# Substitutions in an antibody Fv against a cyanobacterial DNA polymerase beta domain protein

The target is a region of a DNA polymerase beta domain protein from Cyanophyceae.

Target sequence: MKATVFKTNQSSLGNSMIDQRKILAEVKNFTQELYQDKLDKIILFGSRARGDYRQDSDVDILIVLKNDFHYSQEIEKTSDFIAKLSLNYDMVISRSFTNSFDYRNSKTPFFLNVRREGIIL

Starting Fv, numbered sequentially along each chain: VH: EVQLVQSGAEVKKPGESLKISCKGSGYTFTKYWIGWVRQMPGKGLEWMGYIMIRYDVSRYSEKFKVQVTISADKSISTAYLQWSSLKASDTAMYYCARLKIDKNSSIYIDVWGQGTLVTVSS VL: DIVMTQTPLSLSVTPGQPASISCRSSQSLLLSDGKNYLHWYLQKPGQSPQLLIYEASKRASGVPDRFSGSGSGTDFTLKISRVEAEDVGVYYCMQTYDVPYTFGQGTKVEIK

This is the structural model for those sequences.
Amino acid sequence: MKATVFKTNQSSLGNSMIDQRKILAEVKNFTQELYQDKLDKIILFGSRARGDYRQDSDVDILIVLKNDFHYSQEIEKTSDFIAKLSLNYDMVISRSFTNSFDYRNSKTPFFLNVRREGIIL
Amino acid sequence: EVQLVQSGAEVKKPGESLKISCKGSGYTFTKYWIGWVRQMPGKGLEWMGYIMIRYDVSRYSEKFKVQVTISADKSISTAYLQWSSLKASDTAMYYCARLKIDKNSSIYIDVWGQGTLVTVSS
Amino acid sequence: DIVMTQTPLSLSVTPGQPASISCRSSQSLLLSDGKNYLHWYLQKPGQSPQLLIYEASKRASGVPDRFSGSGSGTDFTLKISRVEAEDVGVYYCMQTYDVPYTFGQGTKVEIK
């Protein structure tokens, strides 16, 4: 149903859905190249994963790494790409990091929700 | 044949700008990263940073972060190392290096350029 | 930064004799994929460095089988079973486990 609507005109709604899919593909490809075998998985979470987002809602990304890491270093490694991508699509793209152990085992509300509602890219 | 061919030796004075080049051939340029390695006279090898060619994303060792710019032009398969203001302490040999980034292997340098000697003297 | 320490820094070898170079890292270079992100390069006099060994123990194409690498985690060794004249130069270990990538100080190998 939604695909037909986006095919018939290039409204701002259609552009937003197309932009989200392009953003997610670019994030996946970049992250896979950057992290190689250190990468476990990449998860879309938040309102866009639930489907209750607004057009101006953040694109919330969780990057799961197999080993421990220094959070500030991983923010720095990804900052240039995220900034360029956000500007290109005029959207706020937010990324966070966790390790595989915490993703699988943490019982905080955040991780319970991500495991339940998140979309693996 | 895979090759990295660097621009020729440079003699400069402190405060001058410089941009040296590294042209890749014999392979798909966007499939690899290009790194830069400094070797000061009589010294060992120092990692400066790299560029992810496909994404035009550069990363630097902290020591070099504000001193140089790493860039590339995909249309001519060329990477660059650039200084806005040279210092005498920048006198060194500079190598470009191709980083292999295979899904099923580690990251490592598999091809080196011939080097560009940069001499900065007052 | 991951510190890479090579020993010895200089090595003088009679032709045909074995040589051994040690490289130690300040942290483990073994990733969860089972690979050691440790590589060996040779810089012959007046030349660019060239790849000898990648992933601690794998010989690069065209490298003679007298070169071998071993070790895991923090301790690595490059061995030359019989040193030849063309083996003269400076040997470097390099880690690519995490940025910034770092080299050892180098080991100069000479023929006596």

All structures and binding effects are computed by a model rather than measured.

## Step 1: L:Y97I

Per the model, L:Y97I probably impairs recognition of the target (H: and L: mark the Fv's heavy and light chains; target residues have no prefix). In CDR-L3, L:Tyr97 hydrogen bonds through its backbone to Lys38, whereas the variant cannot be placed reliably on the target. Isoleucine has the same backbone groups, so the aromatic ring may help to position the loop. The starting Fv remains the reference, the best design so far.

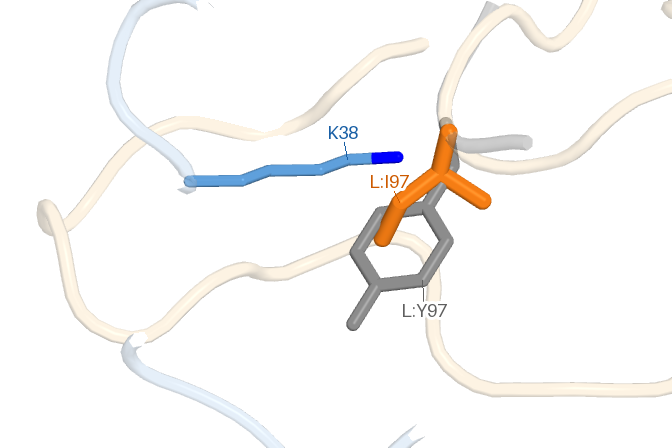
L:Y97I is overlaid on the reference pose beside Lys38, with the old side chain gray, the new one orange and the target residue blue. Only one of the repeated predictions is pictured each time, with dashes for its possible hydrogen bonds; some don't hold up in repeat predictions, and the text doesn't count them.

## Step 2: H:Y55P + H:I107L + L:S32I

Bearing H:Y55P + H:I107L + L:S32I, the Fv is predicted to bind far less strongly, and its pose becomes uncertain. In the reference, H:Tyr55 of CDR-H2 hydrogen bonds to the backbone of Asn29 and Phe30 and lies against Phe30, Glu33 and Phe81. H:Ile107 of CDR-H3 rests on Gln36, and L:Ser32 of CDR-L1 grazes Lys66 and Asn67. Losing the tyrosine is a plausible cause, but the effects are not separated. None of the substitutions is kept.

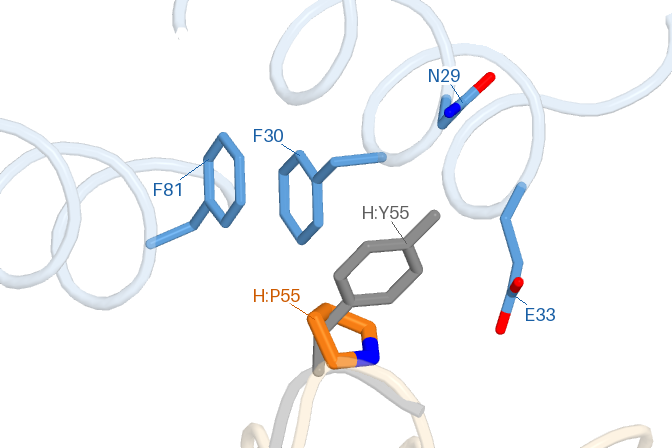
H:Y55P is overlaid on the reference pose with Asn29, Phe30, Glu33 and Phe81.

## Step 3: H:K103H

On computed evidence, H:K103H seems to hurt binding and is discarded. H:Lys103 of CDR-H3 only brushes Gln36 and Asp37, yet the variant has no well-defined binding mode. Such faint contacts explain little, although a mostly neutral histidine could weaken attraction to the acidic Asp37.

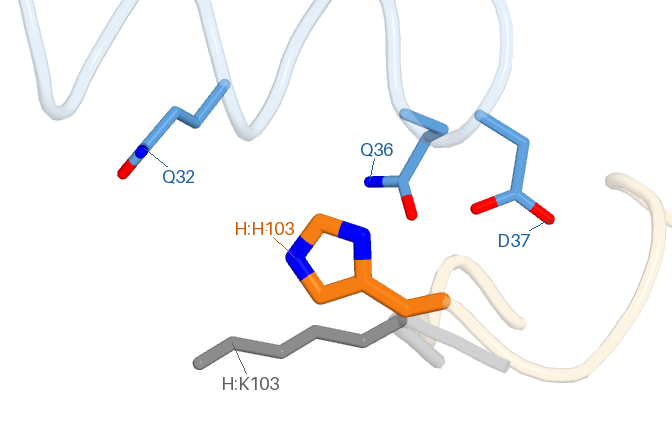
H:K103H is shown with Gln32, Gln36 and Asp37.

## Step 4: H:I101Y

The model suggests that H:I101Y impairs recognition, so the reference stands. H:Ile101 of CDR-H3 sits against Glu33, while the tyrosine variant gives no dependable pose. The larger ring may not fit the space that isoleucine occupies.

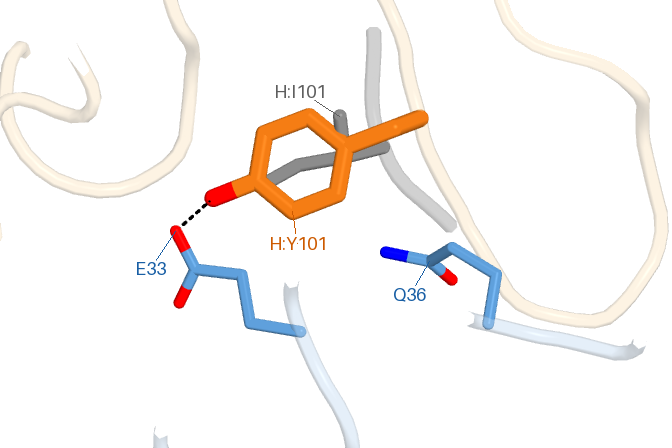
H:I101Y is shown with Glu33 and Gln36.

## Step 5: L:V99E

With L:V99E, the Fv is predicted to bind more strongly and becomes the reference. Both valine and glutamate at this CDR-L3 position make only marginal contact with Lys77. No salt bridge appears, so the gain may reflect longer-range attraction between the carboxylate and the lysine.

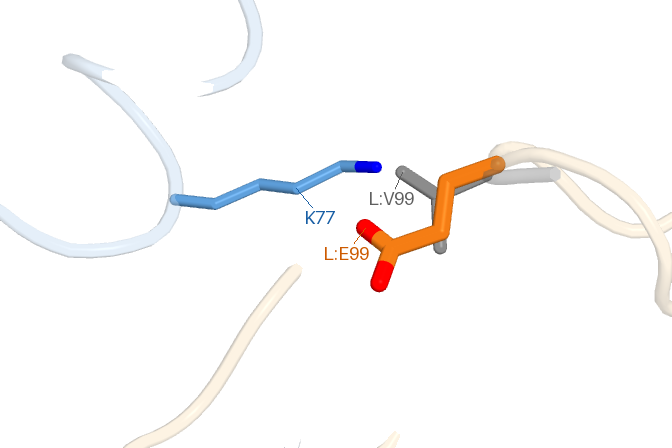
L:V99E is shown with Lys77.

## Step 6: L:S32D

In the calculation, L:S32D seems binding-neutral and is not adopted. Where L:Ser32 skims Lys66 and Asn67, aspartate leans on Lys66 and hydrogen bonds to Asn67. The cost of stripping water from a carboxylate may offset these closer contacts.

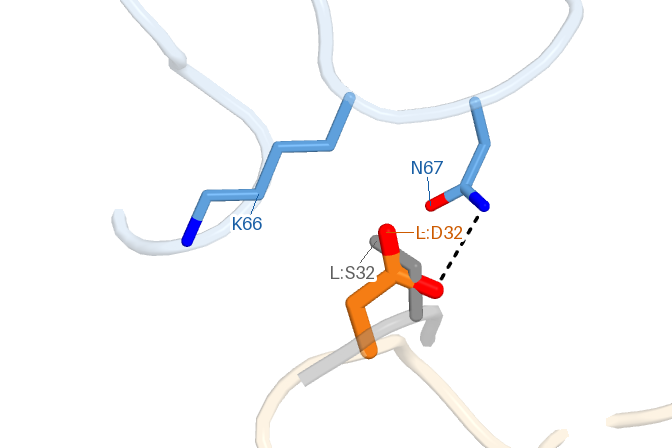
L:S32D is shown with Lys66 and Asn67.

## Step 7: H:I107P

Per the model, H:I107P probably enhances recognition, and it joins L:V99E in the reference. Proline preserves the packing against Gln36. Nearby, H:Lys103 gains a backbone-to-backbone hydrogen bond with Asp37, while L:Asp98 loses its salt bridge to Lys77. Proline restricts the backbone and may hold CDR-H3 in a shape that pairs with the target loop.

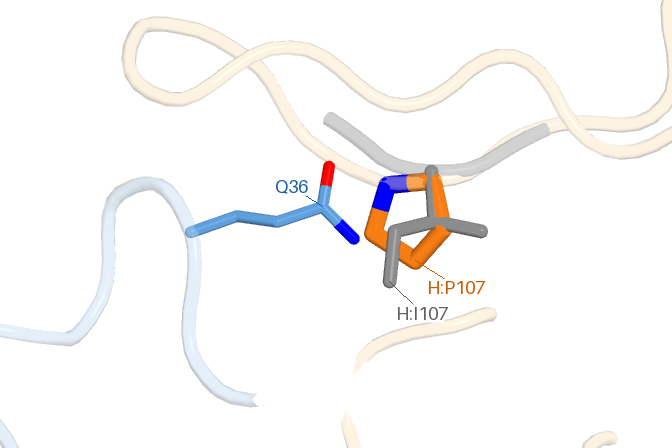
H:I107P is shown with Gln36.

## Step 8: H:W33P

Carrying H:W33P, the Fv is expected to bind much more weakly, and the variant is set aside. H:Trp33 of CDR-H1 hydrogen bonds to Glu33 and covers Glu33 and Leu34; with proline, no credible complex emerges. Proline offers neither an aromatic face nor a hydrogen bond donor, and it may also distort the local backbone.

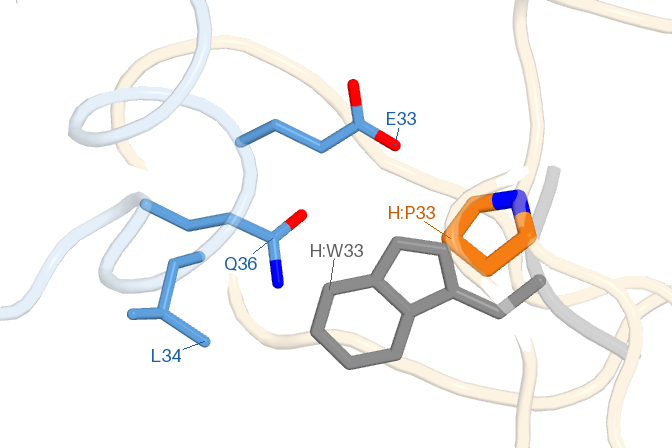
H:W33P is shown with Glu33, Leu34 and Gln36.

## Step 9: L:Y37R

L:Y37R appears neutral for modelled binding, leaving the reference unchanged. Like the CDR-L1 tyrosine it replaces, arginine lies against Lys38, and it adds a salt bridge to Asp37, which also gains a hydrogen bond from the H:Ser106 backbone. However, L:Lys35 loses its bridge to Asp37, and L:Leu31 its packing against Asn67. Like charges also approach each other, L:Arg37 near Lys38 and L:Glu55 near Asp37, so gains and penalties plausibly cancel.

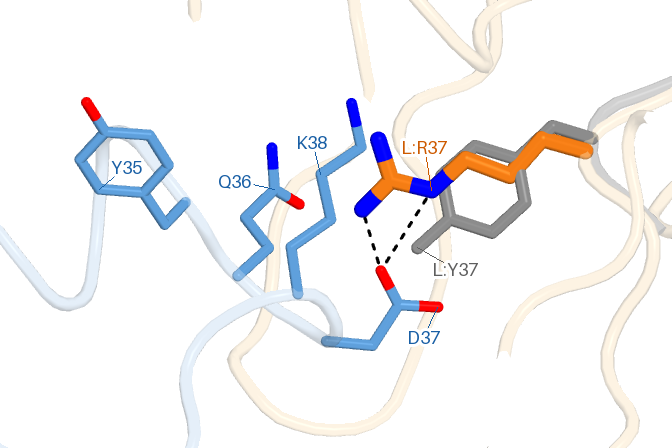
L:Y37R is shown with Tyr35, Gln36, Asp37 and Lys38.

## Step 10: H:W33H

According to the model, H:W33H probably leaves recognition intact. Histidine hydrogen bonds to the Glu33 backbone but gives up tryptophan's packing. New packing of H:Tyr55 with Asn29, H:Val57 with Phe81 and L:Tyr97 with Lys38 may compensate, although the L:Lys35 bridge to Asp37 is lost. An aromatic hydrogen bond donor thus seems sufficient here. The reference retains tryptophan.

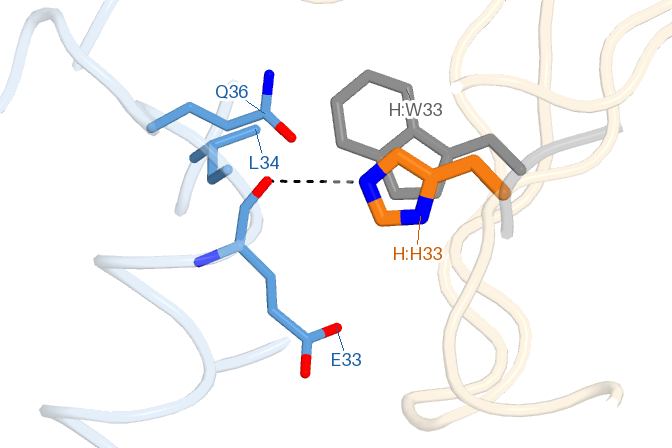
H:W33H is shown with Glu33, Leu34 and Gln36.

## Step 11: H:V57L + L:Y37F + L:Y97F

Bearing H:V57L + L:Y37F + L:Y97F, the Fv is predicted to bind more strongly, and all three enter the reference. In CDR-H2, H:Val57 scarcely reaches Phe30, Asp80, Phe81 and Lys84, whereas the longer leucine settles against Phe30, Asp80 and Phe81. L:Phe37 maintains contact with Lys38, and L:Phe97 adds packing against that lysine while keeping its backbone hydrogen bond. H:Asp56 loses its backbone hydrogen bond to Lys84. Closer nonpolar contact may explain the gain, but no single substitution can be credited.

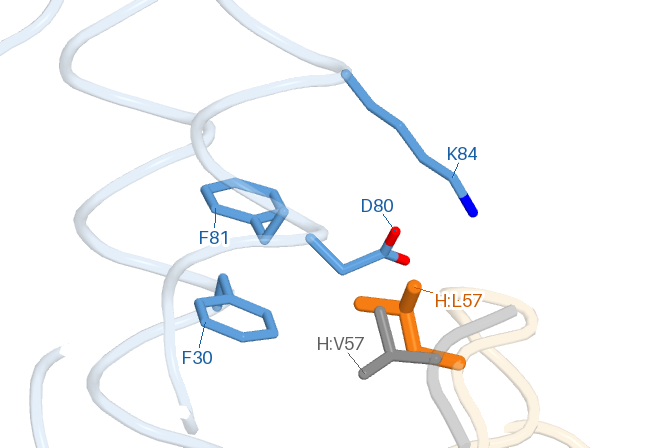
H:V57L is shown with Phe30, Asp80, Phe81 and Lys84.

## Step 12: H:R54Y

In silico, H:R54Y seems to hurt binding and is not retained. H:Arg54 of CDR-H2 forms a salt bridge with Glu33, while tyrosine makes no persistent target contact. The missing charge pair is the likely cause.

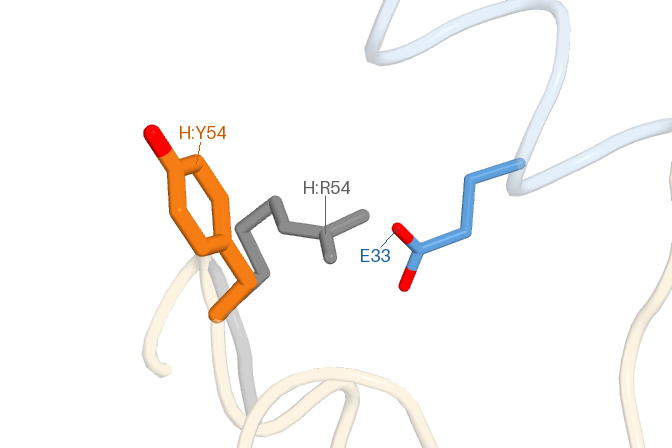
H:R54Y is shown with Glu33.

## Step 13: H:L57I

Per the model, H:L57I probably preserves recognition. Isoleucine meets Phe30, Asp80 and Phe81 just as leucine does, though the L:Lys35 bridge to Asp37 disappears. This largely aromatic patch apparently accepts either branching pattern, and leucine stays in the reference.

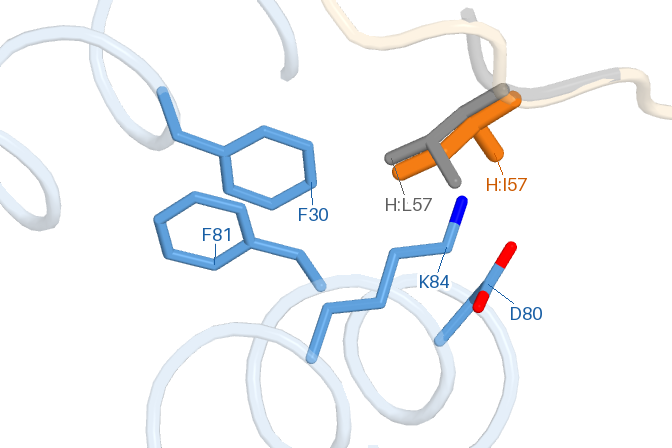
H:L57I is shown with Phe30, Asp80, Phe81 and Lys84.

## Step 14: H:K103H + L:D33N + L:E99W

With H:K103H + L:D33N + L:E99W, the Fv is predicted to bind less strongly, and the reference holds. H:His103 keeps the backbone hydrogen bond with Asp37, but H:Ser105 loses its own. In CDR-L1, L:Asn33 replaces a like-charge approach to Asp37 with a hydrogen bond, at the cost of a salt bridge to Lys66. L:Glu99 rests against Lys77 in the reference, whereas tryptophan finds no lasting contact, and the positive H:Arg59 now lies near that lysine. Each substitution removes a charge, so poorer electrostatic matching is plausible, though individual contributions are unresolved.

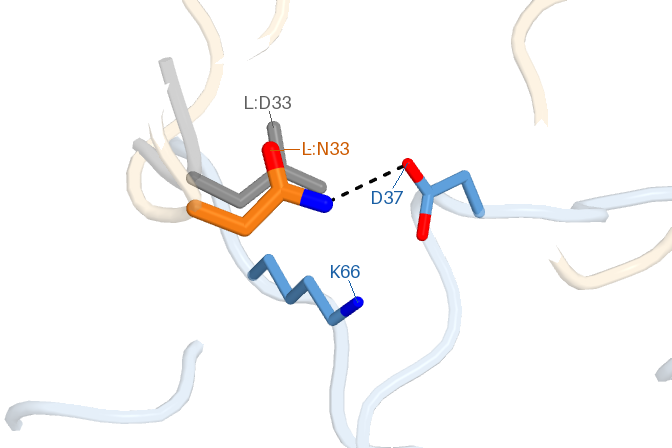
L:D33N is shown with Asp37 and Lys66.

## H:V57L + H:I107P + L:Y37F + L:Y97F + L:V99E

The best design is the reference established in step 11, which is predicted to bind far better than the starting Fv and has a confidently modelled interface.

Final sequence: VH: EVQLVQSGAEVKKPGESLKISCKGSGYTFTKYWIGWVRQMPGKGLEWMGYIMIRYDLSRYSEKFKVQVTISADKSISTAYLQWSSLKASDTAMYYCARLKIDKNSSPYIDVWGQGTLVTVSS VL: DIVMTQTPLSLSVTPGQPASISCRSSQSLLLSDGKNFLHWYLQKPGQSPQLLIYEASKRASGVPDRFSGSGSGTDFTLKISRVEAEDVGVYYCMQTFDEPYTFGQGTKVEIK

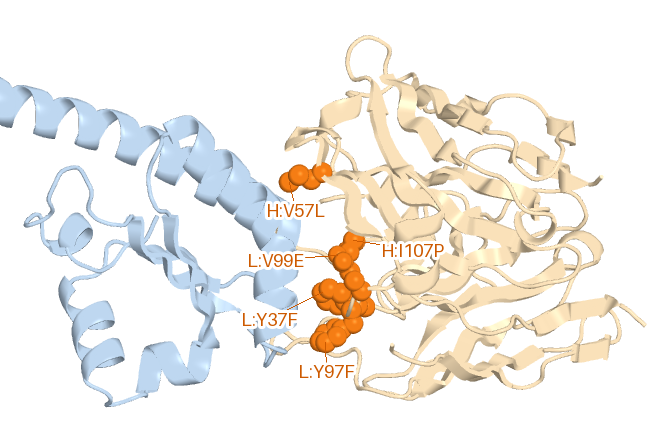
The final complex is shown with the target pale blue, the Fv pale orange and side chains that differ from the start as orange spheres.

On the target's helical surface, the predictions favor an aromatic hydrogen bond donor at H:33 and arginine at H:54, both engaging Glu33. Beside them, H:Met52, H:Tyr55 and leucine or isoleucine at H:57 cover the hydrophobic patch of Phe30, Leu34 and Phe81.

Along the loop from Gln36 to Lys38, they favor isoleucine at H:101, lysine at H:103 and proline at H:107, in a CDR-H3 that hydrogen bonds through its backbone. Aromatic rings at L:37 and L:97 lie against Lys38, although L:37 also tolerates arginine. CDR-L1 engages Lys66 and Asn67, and glutamate is preferred at L:99, near Lys77.

The predictions disfavor proline at H:33 and possibly H:55, tyrosine at H:54 or H:101, histidine at H:103 and isoleucine at L:97. They also suggest that an added hydrogen bond or salt bridge brings little when it displaces another or draws like charges together.